Antibody Fv replacements against a BrnT family toxin

The target was a BrnT family toxin from Acetobacteraceae.

Target sequence: MIQPVPLRDYSVFTDEGLFSAYYIAYTIRMRYDWDDTKRAANIAKHGVDFTAAEDFEWDVALVIASHSATEPRLVGIAPIRRRLHVLVYSIETRIVRIISLRKANRREAKLYEAQT

Starting Fv, heavy chain (HC) and light chain (LC), each numbered sequentially: VH: QVQLVQSGAEVKKPGASVKVSCKASGYTFTVDTMHWVRQAPGQGLEWMGEINLDNGVANYNEKFNTRVTMTRDTSTSTVYMELSSLRSEDTAVYYCVLLNDEDDDDYFDYWGQGTTVTVSS VL: DIQLTQSPSFLSASVGDRVTITCSASTSIDYLEWYQQKPGKAPKLLIYTVSKLASGVPSRFSGSGSGTEFTLTISSLQPEDFATYYCHQLFGYTSTFGQGTKLEIK

Predicted structure:
Amino acid sequence: MIQPVPLRDYSVFTDEGLFSAYYIAYTIRMRYDWDDTKRAANIAKHGVDFTAAEDFEWDVALVIASHSATEPRLVGIAPIRRRLHVLVYSIETRIVRIISLRKANRREAKLYEAQT
Amino acid sequence: QVQLVQSGAEVKKPGASVKVSCKASGYTFTVDTMHWVRQAPGQGLEWMGEINLDNGVANYNEKFNTRVTMTRDTSTSTVYMELSSLRSEDTAVYYCVLLNDEDDDDYFDYWGQGTTVTVSS
Amino acid sequence: DIQLTQSPSFLSASVGDRVTITCSASTSIDYLEWYQQKPGKAPKLLIYTVSKLASGVPSRFSGSGSGTEFTLTISSLQPEDFATYYCHQLFGYTSTFGQGTKLEIK
């Protein structure tokens, strides 16, 4: 079963017939960007490399808007290789800018279970 | 021994802002969250919001969402709560409190001593 | 958001009495805490995860319940137990307290 991708490429759905644009969106990977200093810090703190976001299961993700002193943040909760992870990010254009990535704690897992 | 020490009492006029600090000692910032809880005179406890100490992401009670800002400074182990557009009903004791989620249990383990904020004309 | 309603809001009791305070949730919850607060002091944890006794808390305190109904019981009231009691829940990224139950000597 083909899972729908998140909204990152929905502009493609408006150019041609829905079927063609929909198929292209399903084959396009999410584009990621990050600060390399934050990547190194995240590995040191959490043991998780930002490159693991390539396996983040967006199609079953719970996404929550949140707050930060500097700019709006989104929190995504979804499996990476069968383990729930929490991805803190922002979206600019069609690029996910990763701020942090870690394994979910118990209350985040409970929230995910209740919402999905 | 974890200890939370808050900044001193504040007296403010309506329309002003207040920024309360909470310094943690005996604790390394991790995935734990710091919460803010207030209590008006003679009233119950009211949860205001939380901030994740590792990544700085905050979640606020809808009641305060447009007026509250929570931040942290990992270099000083300090959390801040700022409440703007103060009203007389914001007169309260403000507590910082650390959520402990070890061993699959969530509870407010360590409370600051409280900071009295008085809003009066 | 999940609302917690305590009953009663005010209770008068004598030393030695058995006291029960209830907390009703607007939806089913799995975890609930009880806190004790004395005037001029920060709250103190009594019970976590519905029924687990916090360290240093006397065994006369107990918690029970499931779904939407929870209770705090003090089996034999002592002079130091006169205080205000709050139930509390945390779910996801939001938290609520009950309105409190003031327990006084009479």

All structures and binding outcomes here were predicted by computation, not measured.

1. HC A58K was predicted to be beneficial. In CDR-H2, Ala58 had hydrogen-bonded through its backbone to target Ser66 and His67. Lys58 kept those bonds and added another involving backbone with His67, as did HC Tyr60. The gain probably came from a closer fit along this loop, as no salt bridge appeared. The mutant became the best design so far.

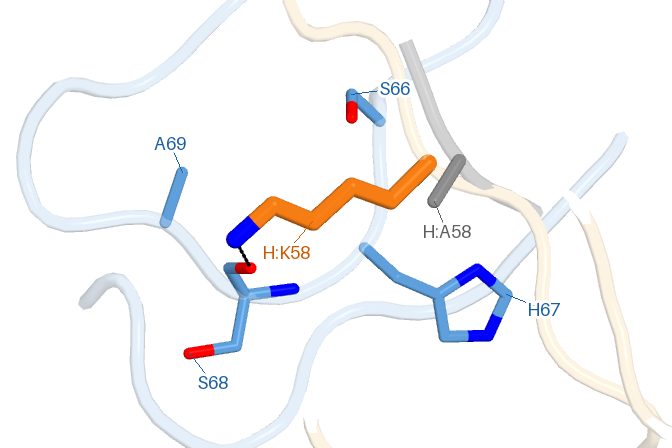
HC A58K beside target Ser66 and His67, with the old side chain gray, the new one orange and target residues blue. Here and below, any dashes link polar atoms that lie close in one sampled model; the text follows the consensus of the predictions, so the two can differ.

2. LC Y93F reduced predicted binding and was dropped. In CDR-L3, Tyr93 had packed against target Ile64, Val75, Glu108 and Leu111 and hydrogen-bonded to Glu108. The mutant could not be placed reliably on the target. Phenylalanine lacks only the hydroxyl, which suggested that this group helped anchor the ring.

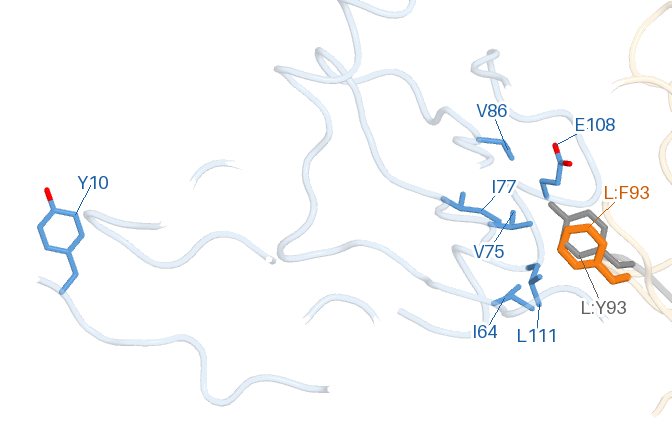
LC Y93F among target Ile64, Val75, Glu108 and Leu111.

3. HC G56T with LC Y93F was predicted to be deleterious. In CDR-H2, Gly56 had only grazed target Ser66 and Arg73, whereas Thr56 hydrogen-bonded to Arg73. HC Asp101 also gained a bond to target Asn105. LC Phe93, however, packed only against target Ile64 and Leu111, losing Val75 and Glu108. The new bonds apparently did not make up for the tyrosine, and neither replacement was kept.

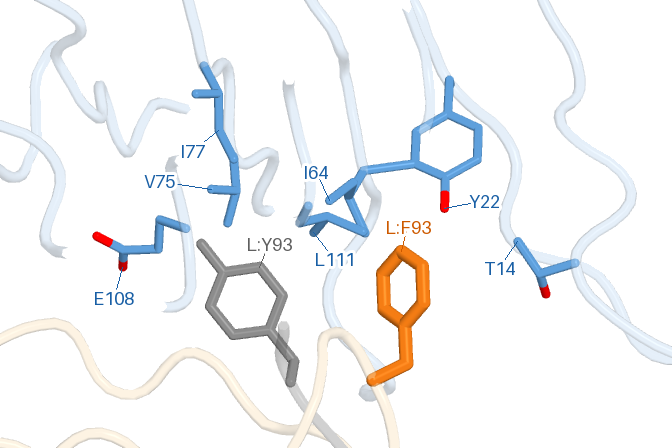
LC Y93F with target Ile64, Val75, Glu108 and Leu111.

4. Combining HC K58G and HC D104L lowered predicted binding. Lys58 had bonded to target Ser66 and His67, while Asp104 in CDR-H3 had packed against target Arg106 and made a backbone hydrogen bond to it. No dependable model of the complex emerged. Glycine may have loosened CDR-H2, or leucine may have suited the charged surroundings poorly, but the effects could not be separated. Both were discarded.

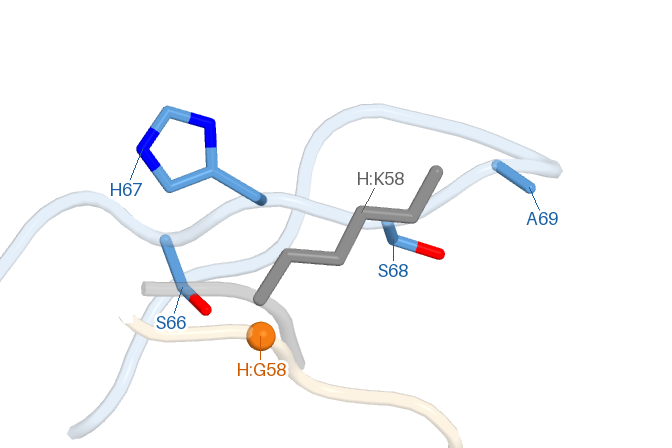
HC K58G next to target Ser66 and His67.

5. HC F29Y with LC T49V was predicted to be neutral. Neither Phe29 in CDR-H1 nor Thr49 in CDR-L2 had held a steady contact with the target. Tyr29 gained a backbone hydrogen bond to target Lys45, and Val49 still made no lasting contact. Both positions seemed peripheral, and the best design so far stayed the same.

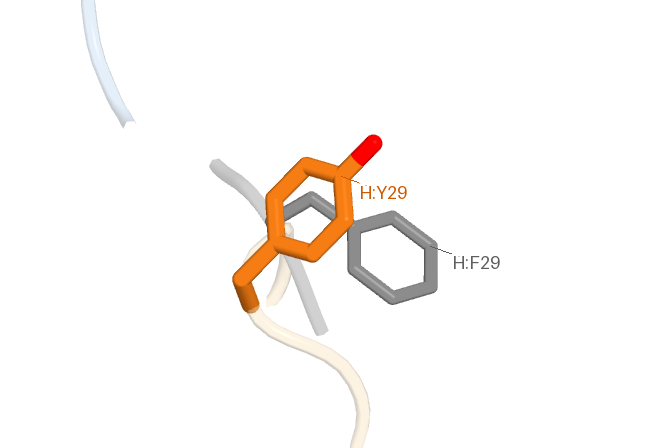
HC F29Y, with no target residue near enough to be drawn.

6. HC D105G with LC Y93H was predicted to be strongly deleterious and was rejected. Asp105 in CDR-H3 had formed a salt bridge with target Arg106, which glycine cannot do. Histidine is shorter and more polar than Tyr93, so it probably fitted the largely hydrophobic patch around target Ile64 and Leu111 less well. The mutant's placement was uncertain, and either replacement could have caused the loss.

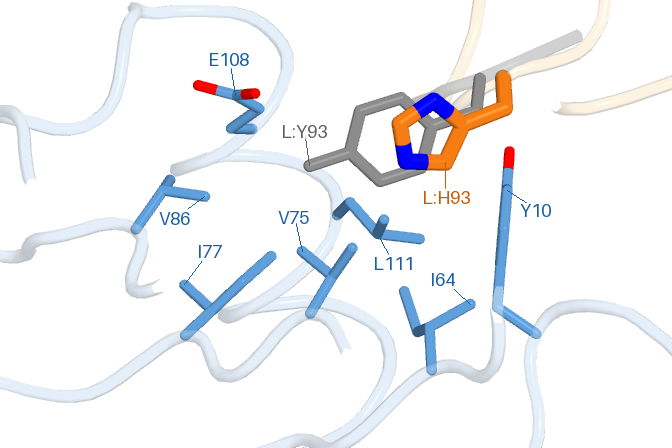
LC Y93H laid onto the earlier design's pose, near target Ile64, Val75, Glu108 and Leu111.

7. With LC G92V and LC T94Y, predicted binding fell sharply. These positions flank Tyr93. Gly92 had made a backbone hydrogen bond to target Arg107, and Thr94 had no steady contact. The modelling settled on no trustworthy arrangement. Two bulkier side chains may have crowded or reshaped CDR-L3, though neither was tested alone. The pair was not kept.

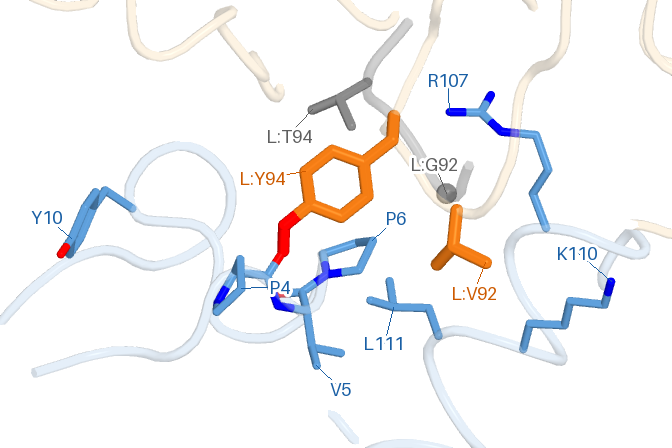
LC G92V and T94Y with target Arg107, Lys110 and Leu111.

8. LC Y31F plus LC F91Y left predicted binding unchanged. In CDR-L1, Phe31 retained the packing of Tyr31 against target Arg106 and Arg107 but lost its hydrogen bond to Arg106. In CDR-L3, Tyr91 kept the contact of Phe91 with target Leu111 but not with Lys110. LC Tyr93 also stopped packing against target Glu108. Keeping both rings seemed sufficient, but the pair was not adopted.

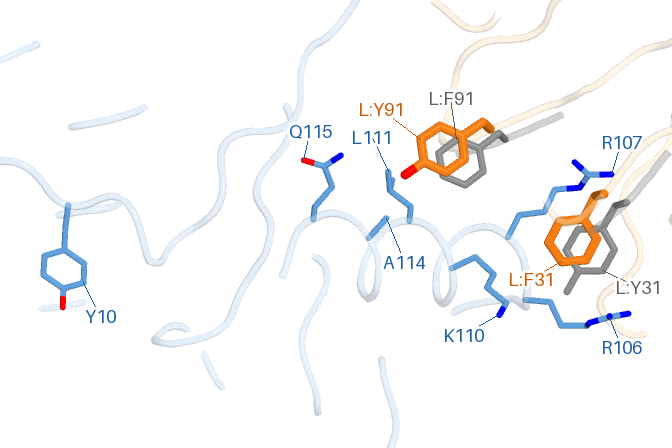
LC Y31F and F91Y with target Arg106, Arg107, Lys110 and Leu111.

9. HC N55D improved predicted binding and was carried forward alongside A58K. Like Asn55, Asp55 in CDR-H2 made a backbone hydrogen bond to target Arg73, packed against Val88 and hydrogen-bonded to Ser100. The contacts therefore did not explain the gain. A negative charge of nearly the same shape may have been favored near Arg73.

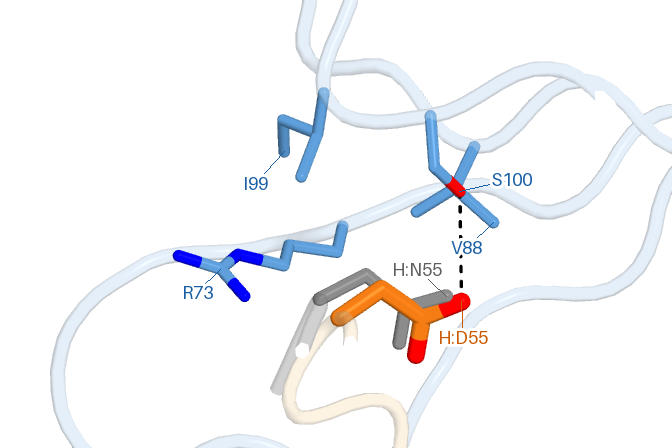
HC N55D with target Arg73, Val88 and Ser100.

10. LC F91E was predicted to be deleterious, so Phe91 stayed. The ring had packed against target Lys110 and Leu111. Glu91 still touched Lys110 and formed a salt bridge with it, but lost Leu111. Since Tyr91 had kept Leu111 in a neutral mutant, covering that leucine appeared to matter more than pairing with the lysine.

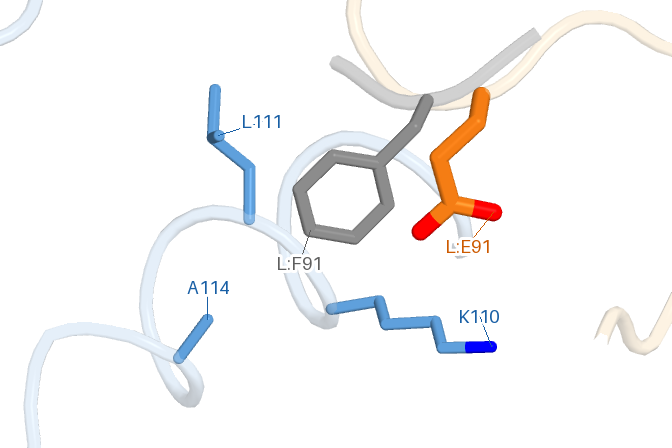
LC F91E beside target Lys110 and Leu111.

11. Together, HC N52F and HC G56D were predicted to be beneficial. Asn52 in CDR-H2 had made no steady contact, and Phe52 only brushed target Arg102, Arg107 and Glu108. Asp56, like the glycine, lay just within reach of target Arg73. Elsewhere, HC Asp55 gained packing against target Ser100, and HC Arg72 no longer sat close to the like-charged Arg73. Better filling and less repulsion may have helped, but neither replacement could be credited alone. Both joined the best design so far.

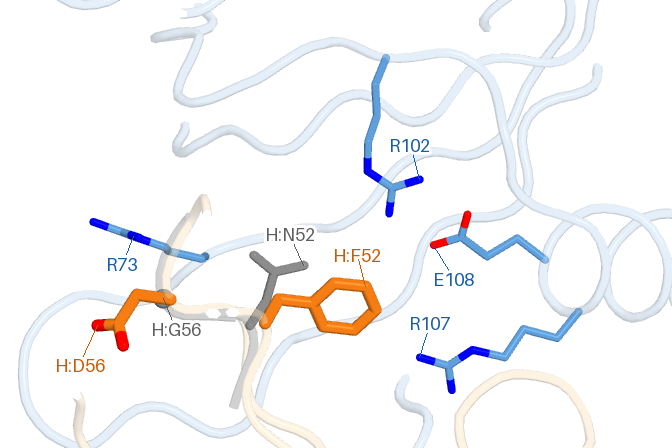
HC N52F and G56D with target Arg73, Arg102, Arg107 and Glu108.

12. HC E50D greatly reduced predicted binding and was discarded. Glu50 in CDR-H2 had formed a salt bridge with target Arg107. Asp50, with the same charge but one methylene shorter, made no steady contact. HC Asp106 picked up packing and a salt bridge with Arg107, yet this did not compensate. The reach of the glutamate was probably what mattered.

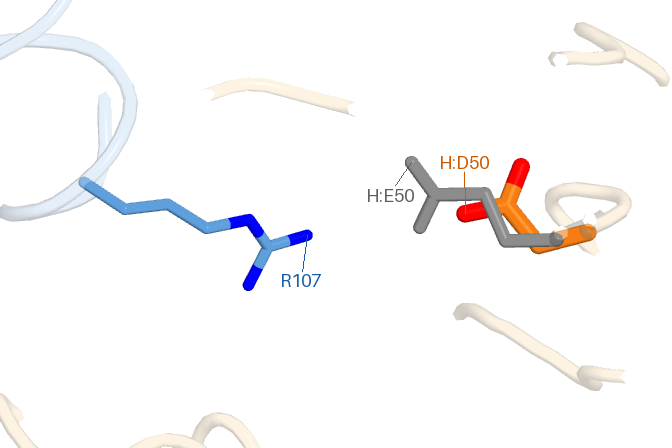
HC E50D and target Arg107.

13. For LC Y31F with LC Y93M, predicted binding was much reduced. Phe31 kept the packing of Tyr31 against target Arg106 and added Lys110. Met93 touched only target Ile64, losing Val75, Leu111 and the bond to Glu108. HC Asp106 gained a salt bridge with target Arg107, but HC Asp55 lost packing against target Ser100, and LC Lys52 came near the like-charged Arg106. Y31F had been tolerated in mutant 8, making Y93M the likelier cause. Neither was retained.

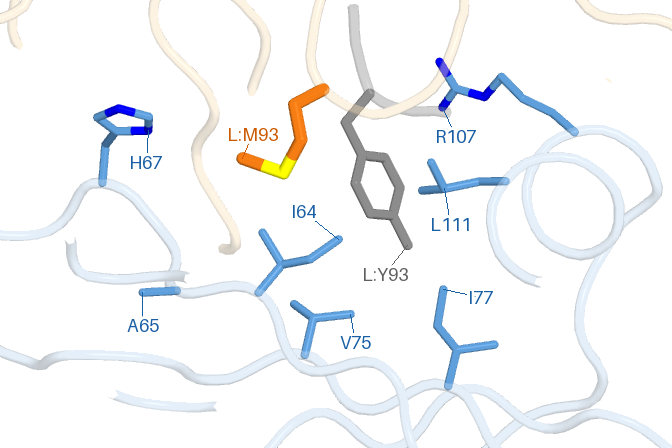
LC Y93M with target Ile64, Val75 and Leu111.

14. LC Y31R was predicted to be neutral and was not adopted. Arg31 packed against target Arg106 as Tyr31 had, but brought two positive charges together. LC Asp30 gained a salt bridge with Arg106, while HC Asp104 lost its backbone bond to it. These changes may have roughly cancelled.

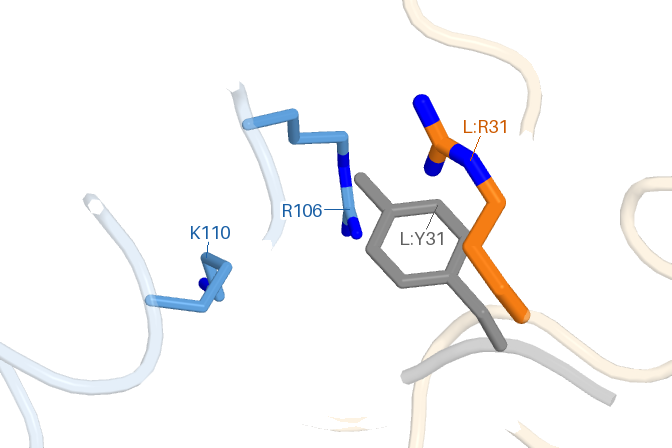
LC Y31R near target Arg106 and Lys110.

The best design overall was mutant 11, carrying HC N52F, N55D, G56D and A58K, all in CDR-H2. Its predicted binding was greatly improved over the start, with moderate confidence in the modelled interface.

Final sequence: VH: QVQLVQSGAEVKKPGASVKVSCKASGYTFTVDTMHWVRQAPGQGLEWMGEIFLDDDVKNYNEKFNTRVTMTRDTSTSTVYMELSSLRSEDTAVYYCVLLNDEDDDDYFDYWGQGTTVTVSS VL: DIQLTQSPSFLSASVGDRVTITCSASTSIDYLEWYQQKPGKAPKLLIYTVSKLASGVPSRFSGSGSGTEFTLTISSLQPEDFATYYCHQLFGYTSTFGQGTKLEIK

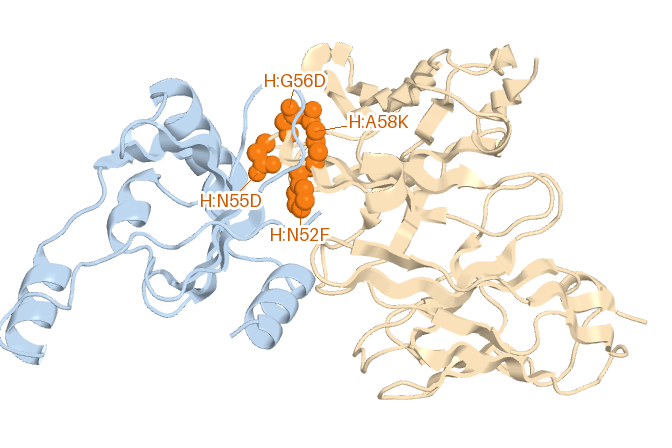
The final complex, with the target pale blue, the binder pale orange and side chains that differ from the start as orange spheres.

Against this target, the predictions favored acidic side chains facing its basic residues: a full-length glutamate at HC 50 for target Arg107, and aspartate at HC 55 near target Arg73. The final model also paired HC Asp54 with target Lys45, HC Asp105 and Asp106 with target Arg106, and LC Asp30 with target Lys110, though none of these was tested alone. Lysine was preferred to alanine at HC 58, beside target Ser66 and His67, and HC Phe52 and Asp56 were favored as a pair.

The hydrophobic patch of target Ile64, Val75 and Leu111 favored tyrosine at LC 93, bonded to target Glu108, and an aromatic ring at LC 91. LC 31 was more tolerant. The predictions argued against shortening HC Glu50, replacing LC Tyr93, enlarging both its neighbors together, or trading the ring at LC 91 for a salt bridge.